# Designing a minibinder against a metal-dependent hydrolase

The target was a metal-dependent hydrolase from the Terrabacteria group.

Target sequence: MLTSEERRELMDQIRRLPEQLEALLAEAPAEALYAHPLPGEWSVAQNIHHLADAHMNSFIRLKLILTEDEPTLKPFDQERWAQTADAQAAPVADSLRLLQGLHARWVALLERLDETQWQRRGLHPEVGYLTPEDLLRSYAAHGQAHLDQIARLLAASGQAGQDGGALEE

Starting binder sequence: MRERIRRILEKYRGKPPEEYEELLREAEELLSEEQKRILHFMLSQFGGKPPYEYIRFAIEDVARW

In silico complex, binder last:
């Protein structure tokens, strides 16, 4: 079980993610957001839309755990969600706006949980019982990992511009 | 137990992704069934192939509990 300070550190990590994404994207050319500079990997846009989808699911799960008696937490197929038309091509700004409001409300709720609420749980059919603390730990790490992956994709797009001169001589 | 986990994690630092199934198999031998279930949940939430640093974090996190 996490200490109150450890919970606060993870909440701060979740709170800052939308701002960190905006900072990364502020220096990116628009075409880099939809490119696939690393073969077989998602684009920046796909990563951002996935973050929105996954974190919406986490917030809903948290609400279900707090309002129902050991609810079943429906799994979702992340790969199929990433294949819907919006996940492929929607403007990145739509998911950034969604993440801003979502993360603000998510942290506001987490900050107000009492210890009885932290001990509540829901049943994930494939994983077993999950608590709000399990969701907090998992999705703070999930957000950071995708932030790092987006930074990698943007760096790869910049390197392609540097090497293009040799071939065009 | 933490030292054994650290030793396994260091063995795979810098290794290519195809070795991560073996990394997980070695680490999971040291984990309880509950720890393994949470680990698999964390990895499944990544939405693609998780990088080494995410796998390391997830293993270290569940090993503390």
């Amino acid at each position: 079980m996490l200490t109150s300070e450890e919970r606060r550190e993870l909440m701060d990590q979740i709170r800052r993610l939308p701002e960190q994404l905006e900072a990364l994207l502020a220096e990116a050319p628009a075409e880099a957001l939809y490119a696939h500079p690393l073969p077989g990997e998602w684009s920046v846009a796909q990563n951002i839309h996935h973050l929105a989808d996954a974190h919406m699911n986490s917030f809903i799960r948290l609400k279900l755990i707090l309002t129902e008696d050991e609810p079943t937490l429906k799994p979702f197929d992340q790969e199929r969600w990433a294949q819907t038309a919006d996940a492929q091509a929607a403007p990145v700004a739509d998911s950034l706006r969604l993440l801003q409001g979502l993360h603000a409300r998510w942290v506001a709720l987490l900050e107000r949980l009492d210890e009885t609420q932290w001990q509540r749980r829901g049943l994930h059919p494939e994983v077993g019982y999950l608590t709000p603390e399990d969701l907090l730990r998992s999705y703070a790490a999930h957000g950071q990992a995708h932030l790092d992956q987006i930074a990698r994709l943007l760096a790869a797009s910049g390197q392609a511009g540097q090497d293009g001169g040799a071939l065009e001589e | 137990m933490r030292e054994r986990i650290r030793r396994i994690l260091e063995k795979y630092r810098g290794k290519p992704p195809e070795e991560y199934e073996e990394l997980l198999r070695e680490a999971e031998e040291l984990l309880s069934e509950e720890q393994k279930r949470i680990l698999h949940f964390m990895l499944s939430q990544f939405g693609g192939k998780p990088p080494y640093e995410y796998i390391r974090f997830a293993i270290e996190d569940v090993a503390r509990w």

Every structure and every effect on binding described here was computed, and none was measured.

1. We began with two binder mutations, p.Phe41Asp and p.Asp61Asn, and the predicted binding verdict was unfavorable. In the starting design, Phe41 on helix 3 nestled among the target's His124, Val127, Leu130, Leu135 and Ser138, while Asp61 on helix 4 formed a salt bridge with target Arg137. The variant could not be placed reliably on the target. A carboxylate in a largely hydrophobic pocket seemed costly, but losing the salt bridge could also have mattered. The starting design remained the current lead.

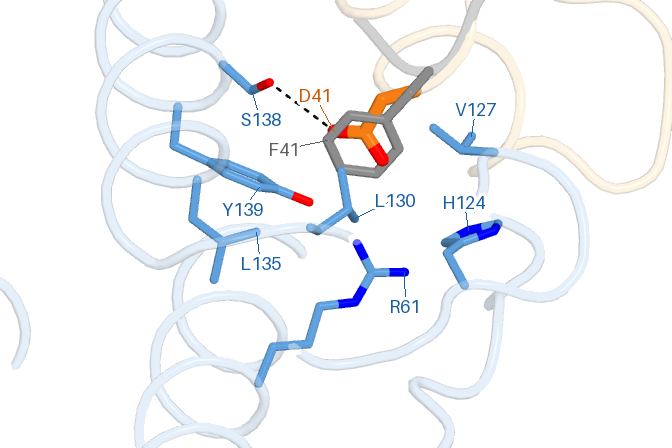
The p.Phe41Asp site, with the old side chain in gray, the new one in orange, and target residues including His124, Val127, Leu130 and Leu135 in blue. Dashes in these pictures mark polar contacts in a single prediction; the text follows the consensus of the predictions, so the two can differ.

2. The p.Tyr54His variant's affinity was estimated to be close to that of the current lead. Tyr54, on binder helix 4, had rested against the target's Ala141, His142 and Ala145. No dependable pose emerged for the histidine version, so we could not tell whether the smaller ring did the same job. The tyrosine stayed.

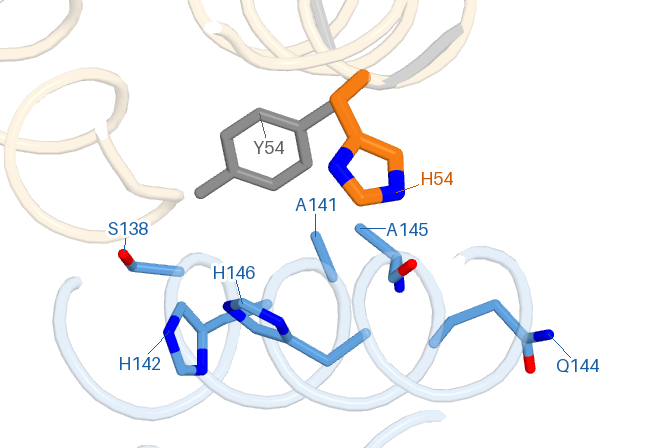
The p.Tyr54His variant laid onto the earlier design's pose, near target Ala141, His142 and Ala145.

3. With p.Phe46Thr, binding was expected to be poorer. The binder's Phe46, at the end of helix 3, had lain against target Ala145 and His146. The variant's position was uncertain, but a short, branched threonine probably could not cover the surface that the ring had reached. The mutation was dropped.

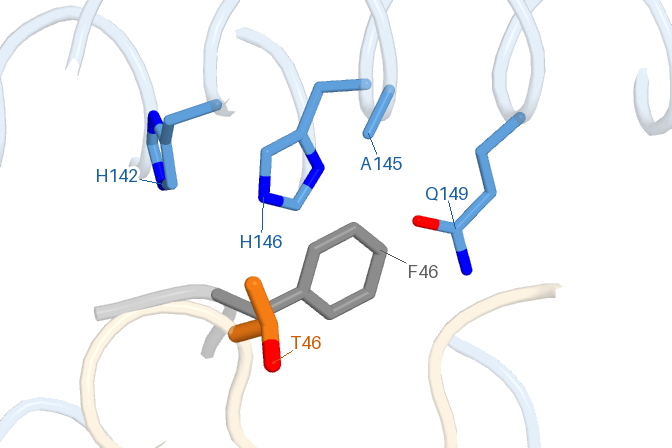
The p.Phe46Thr variant superimposed on the earlier pose, with target His142, Ala145, His146 and Gln149.

4. The double mutant p.Gln45Arg with p.Phe46Arg was classified by the prediction as affinity-reducing. Binder Gln45 had hydrogen-bonded to target Tyr139 and, through its backbone, to His142, and its neighbor Phe46 had supplied ring packing. With no trustworthy pose, we could only infer that adjacent long, positive side chains fitted this site badly. Neither mutation was kept.

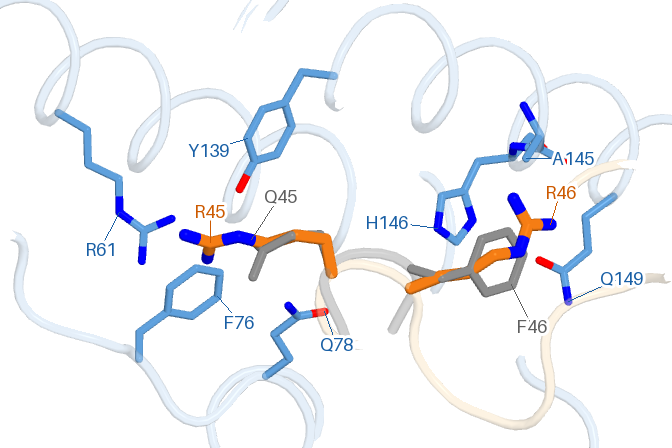
The p.Gln45Arg and p.Phe46Arg variant laid onto the earlier pose, with target Arg61, Tyr139, Ala145 and His146.

5. The variant carrying p.Ser44Met and p.Phe46Tyr was predicted to bind the target better. At binder position 44, methionine preserved the backbone hydrogen bond to target Gln78 and reached His124, Glu126 and Val127, where serine had made no contact. Tyr46 retained the packing against target Ala145 and His146, and added backbone hydrogen bonds to target His50 and His146. Binder Tyr54 lost touch with target Ala141. Methionine's reach was a plausible source of the gain, although neither mutation was tested alone. This variant became the current lead.

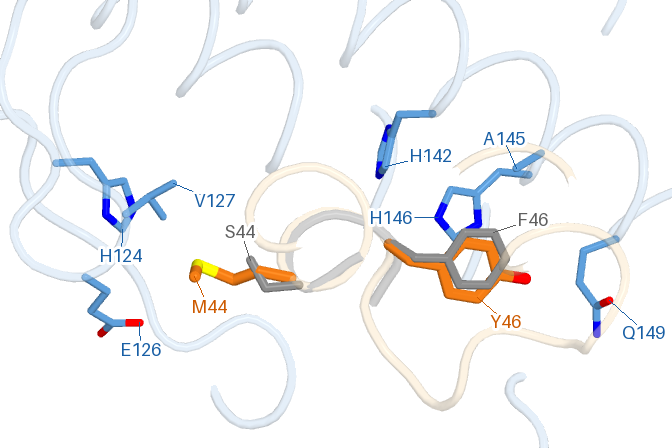
The p.Ser44Met and p.Phe46Tyr sites, with target His124, Glu126, Val127, Ala145 and His146.

6. Next came p.Met42Ser, p.Gly47Asp and p.Gly48His; relative to the current lead, modelled binding deteriorated. Binder Met42 had touched target Ser138. In the loop after helix 3, the Gly47 backbone had hydrogen-bonded to target Gln78, and Gly48 had just grazed target Trp42 and Glu79. The variant had no well-defined pose. Glycine permits backbone angles that other residues resist, so the loop may have been strained, but the three effects could not be separated. All three mutations were discarded.

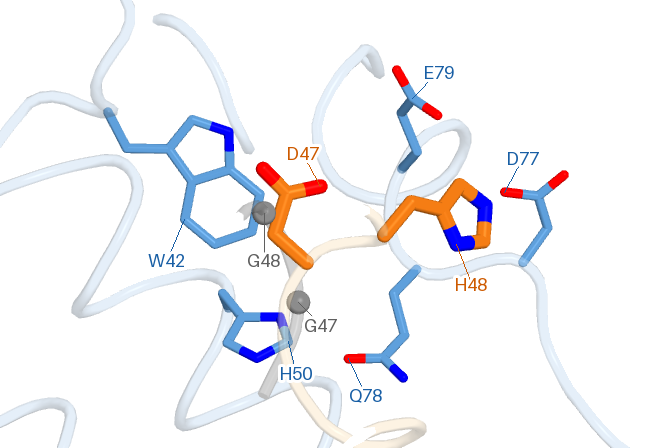
The p.Gly47Asp and p.Gly48His sites, beside target Trp42, Gln78 and Glu79.

7. For p.Gln45Leu, the computed verdict on binding was favorable. The binder gave up glutamine's hydrogen bond to target Tyr139 but held on to its backbone bonds with target His50 and His142. Leucine still pressed against Tyr139 and now also met the target's Ser138 and His142. The broader packing apparently outweighed the lost polar contact, and Leu45 joined the current lead.

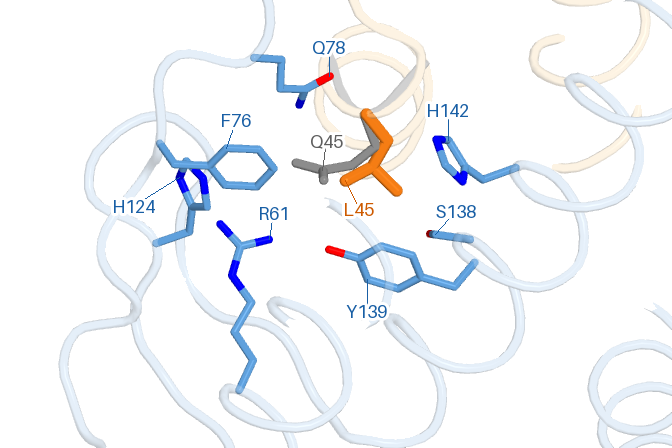
The p.Gln45Leu site, among target Ser138, Tyr139 and His142.

8. With p.Tyr46Phe and p.Phe57Asp, affinity was estimated to be near that of the current lead. Binder Phe46 reproduced the tyrosine's contacts with target His50, Ala145 and His146, suggesting that the hydroxyl added little. On helix 4, Phe57 had leaned on target Ala141, whereas Asp57 found no lasting partner. That contact seemed dispensable, unless the two mutations offset each other. Neither was carried forward.

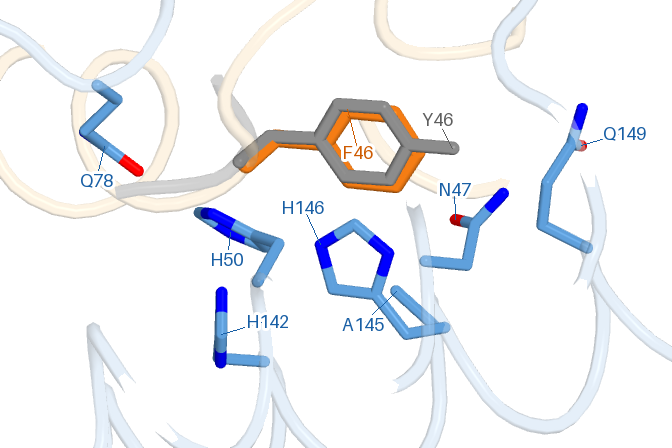
The p.Tyr46Phe site, with target His50, Ala145 and His146.

9. When p.Met42Gln was made, binding was expected to be comparable. Methionine and glutamine both rested on target Ser138 from this helix 3 position. They are similar in length, and a contact with a small polar residue evidently did not demand a hydrophobic partner. The current lead kept Met42.

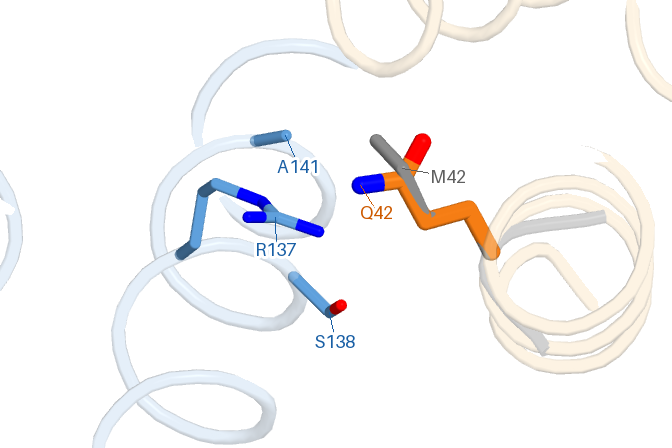
The p.Met42Gln site, facing target Arg137, Ser138 and Ala141.

10. The mutant p.Tyr54Leu was predicted to be affinity-enhancing. Leucine touched target Ala145 just as tyrosine had, so the differences lay elsewhere. Binder Tyr46 gained packing against target His142, and binder Pro51 against target Glu41, while Met42 left target Ser138 and Gly47 lost its backbone bond to target Gln78. The smaller side chain may have let the binder settle into a better fit. This became the current lead.

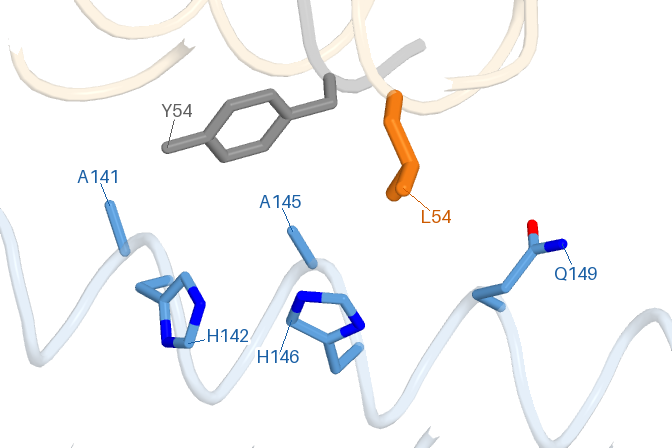
The p.Tyr54Leu site, near target Ala141, His142 and Ala145.

11. We then had p.Arg37Thr, p.Tyr46Thr and p.Trp65His; against the current lead, predicted binding deteriorated sharply. Binder Arg37, on helix 3, had hydrogen-bonded to the backbone of target Val127 and Tyr129 and formed a salt bridge with Asp134. Tyr46 had covered target His142 and Ala145, and the terminal Trp65 had lain on target Arg137. No reliable pose was found. Shrinking all three side chains presumably stripped away several supports at once, and threonine at 46 had already fared poorly alone. The variant was set aside.

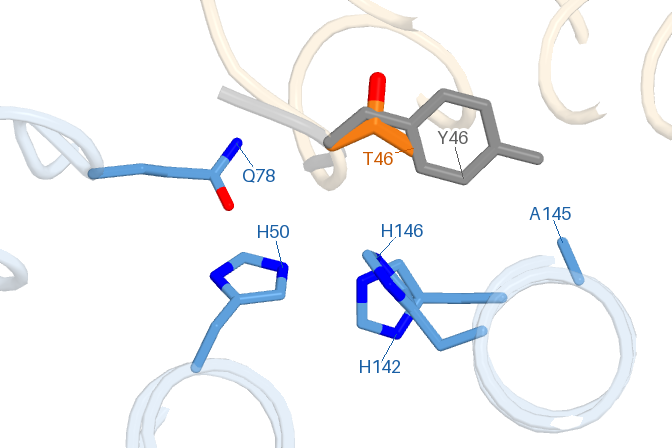
The p.Tyr46Thr site, with target His142, Ala145 and His146.

12. For p.Leu23Gln, modelled binding fell far below that of the current lead. Neither residue at this position on binder helix 2 made a persistent target contact. Even so, the binder's Tyr46, Pro51 and Glu53 lost their packing against target His142, Glu41 and Arg152, respectively, while Met42 regained target Ser138. Direct contacts did not explain the result; perhaps the leucine helped to hold the binder's helices in place. Leu23 was retained.

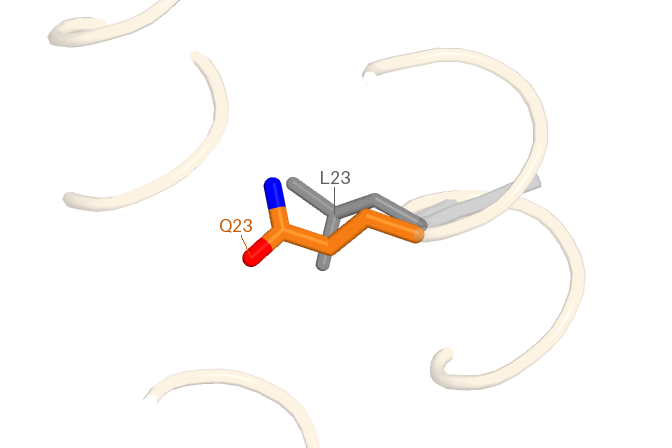
The p.Leu23Gln site, with the old binder laid onto the new pose and no target residue close enough to be drawn.

13. Looking at p.Arg37Ala, p.Arg64Glu and p.Trp65Lys, we found the predicted binding verdict strongly unfavorable. Binder Ala37 only brushed target Val127, without arginine's hydrogen bonds to the target strand or its salt bridge to Asp134. Arg64 had scarcely reached target Arg137, and Glu64 had no stable contact. Lys65 still lay against Arg137, but set one positive charge beside another. Elsewhere, binder Met44 lost target Glu126, and Tyr46 traded packing on target His142 for backbone bonds. Losing Arg37 was a likely contributor, though it was not isolated. The current lead stood.

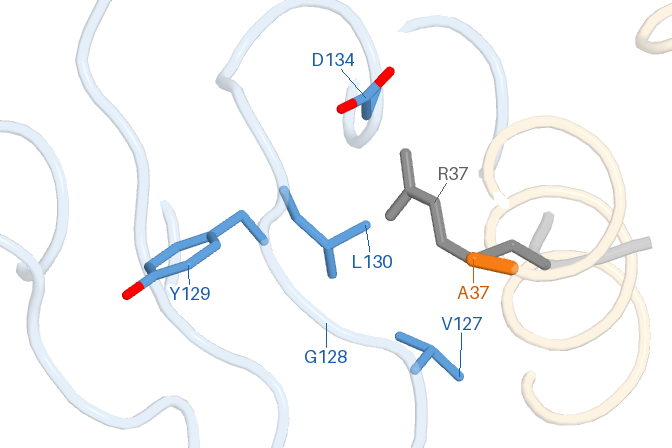
The p.Arg37Ala site, alongside target Val127, Tyr129 and Asp134.

14. The variant with p.Phe41Leu, p.Phe57Tyr and p.Trp65His had an estimated affinity far lower than that of the current lead. Binder Leu41 kept the target's Val127, Leu130 and Ser138 and picked up Asp134, but no longer reached His124, Leu135 or Tyr139. Tyr57 packed as phenylalanine had, and His65 even added a hydrogen bond to target Arg137. Binder Arg37 and Met44 also lost hydrogen bonds to target Tyr129 and Gln78, respectively. The contacts pointed toward an underfilled pocket at position 41, without proving it. None of these mutations was adopted.

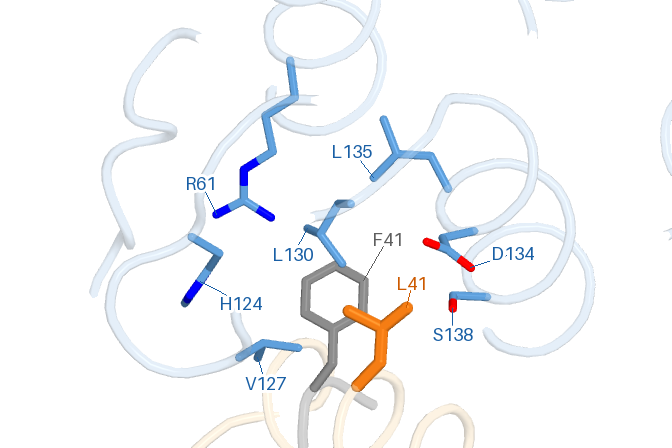
The p.Phe41Leu site, among target His124, Val127, Leu130, Asp134 and Leu135.

15. With p.Ile38Met and p.Phe57Met, binding was expected to be better. Binder Ile38 had only skimmed the surface, whereas the longer, unbranched methionine settled onto target Leu130 and Asp134. At binder position 57, packing shifted from the target's Ala141, Gln144 and Ala145 to Ala145 and Asp148, and Met42 returned to target Ser138. Flexible side chains may have followed the surface more closely, though the credit could not be divided. Both mutations entered the current lead.

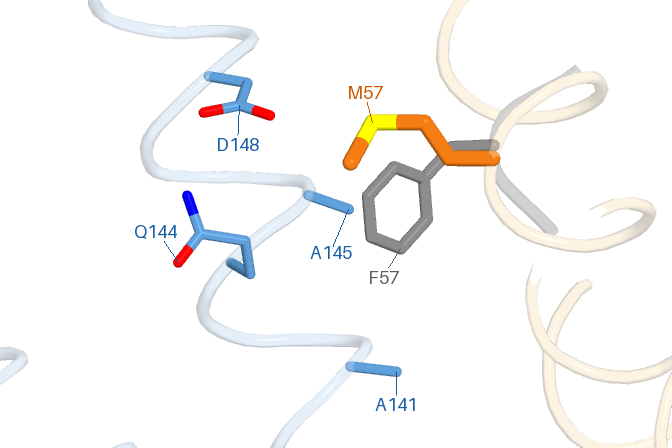
The p.Phe57Met site, with target Ala141, Gln144, Ala145 and Asp148.

16. The mutant p.Leu45Gly was computed to be affinity-reducing. The backbone hydrogen bonds to target His50 and His142 survived, but the side-chain packing against Ser138, Tyr139 and His142 vanished. This suggested that filling the space mattered in its own right, although glycine could also have loosened the binder's helix. The leucine stayed.

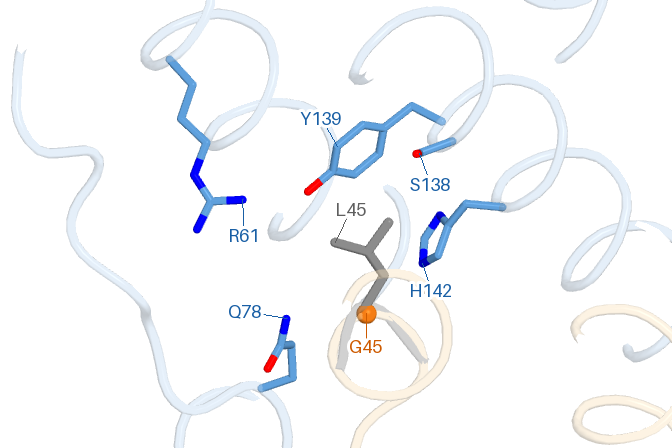
The p.Leu45Gly site, beside target Ser138, Tyr139 and His142.

17. The variant combining p.His40Lys, p.Leu45Glu and p.Glu53Leu was predicted to bind better. Where binder His40 had hardly met target Val127, Lys40 lay against it and hydrogen-bonded to the backbone of target Glu126. Glu45 kept the backbone bonds and the packing on Tyr139, formed a salt bridge with target Arg61, and hydrogen-bonded to target Gln78 and Tyr139. On helix 4, position 53 exchanged target Arg152 for Asp148 and Gln149. The polar partners around Glu45 plausibly repaid the cost of tucking in a charge, but the gain belonged to the three mutations together. This became the current lead.

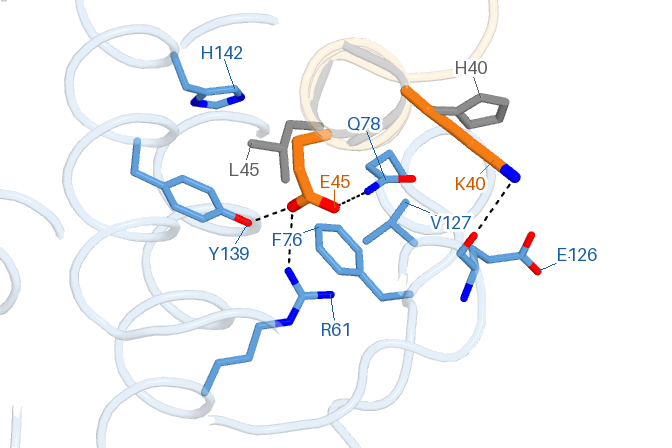
The p.Leu45Glu and p.His40Lys sites, with target Arg61, Gln78, Glu126, Val127 and Tyr139.

18. With p.Arg13Leu and p.Leu54Phe, modelled binding deteriorated greatly relative to the current lead. Arg13, in a binder loop, had formed a salt bridge with target Glu169, and leucine offered no steady contact in its place. Phe54 still touched target Ala145, and binder Tyr46 regained contacts with target His50 and His146. However, the binder's Met44, Tyr46 and Pro51 lost target His124, His142 and Glu41, respectively. A ring at 54 seemed to undo the fit gained with leucine, though the missing salt bridge may have shared the blame. Both mutations were rejected.

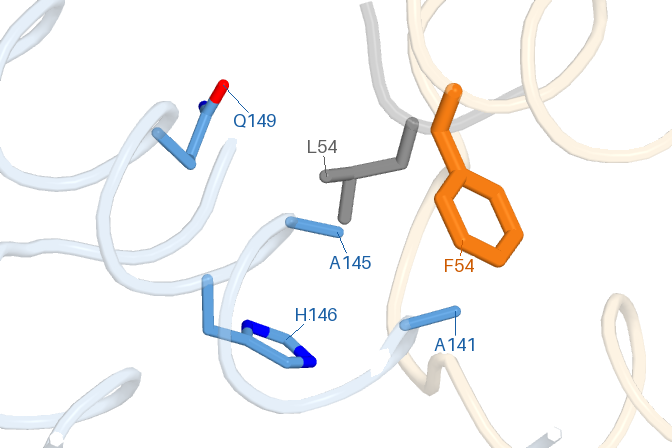
The p.Leu54Phe site, near target Ala141, Ala145, His146 and Gln149.

The best design overall was therefore variant 17, which had a confidently modelled interface and was predicted to bind far better than the start. It carried p.Ile38Met, p.His40Lys, p.Ser44Met, p.Gln45Glu, p.Phe46Tyr, p.Glu53Leu, p.Tyr54Leu and p.Phe57Met.

Final binder sequence: MRERIRRILEKYRGKPPEEYEELLREAEELLSEEQKRMLKFMLMEYGGKPPYLLIRMAIEDVARW

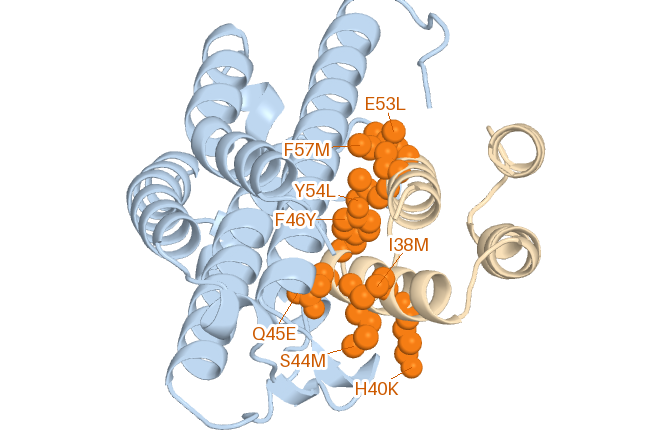
The whole final complex, with the target in pale blue, the binder in pale orange, and side chains that differ from the start as orange spheres.

So what did this target want from a binder? The predictions favored an interface carried mainly by binder helix 3. They favored phenylalanine at 41, filling the pocket around target Val127, Leu130 and Leu135, and arginine at 37, engaging the target's strand backbone and Asp134, although both were changed only alongside other positions. At 46 they favored an aromatic ring, either phenylalanine or tyrosine. Position 45 called for a side chain that filled its site: leucine surpassed glutamine and glycine, and the best design used glutamate to meet target Arg61, Gln78 and Tyr139. Long, flexible side chains, methionine at 38 and 44 and lysine at 40, extended the contact as parts of favorable combinations.

On binder helix 4, the predictions preferred leucine to tyrosine at 54, opposite target Ala145, while Leu53 and Met57 arrived with other mutations. Position 57 appeared fairly tolerant, and 42 accepted glutamine. The changes to avoid, on the evidence of single mutations, were glycine at 45, threonine at 46 and glutamine in place of Leu23, even though that residue lay outside the interface. Less directly, the predictions argued against shrinking 37 or 41, placing arginines at 45 and 46, restoring a bulky ring at 54, replacing the loop glycines at 47 and 48, and giving up the binder's Arg13.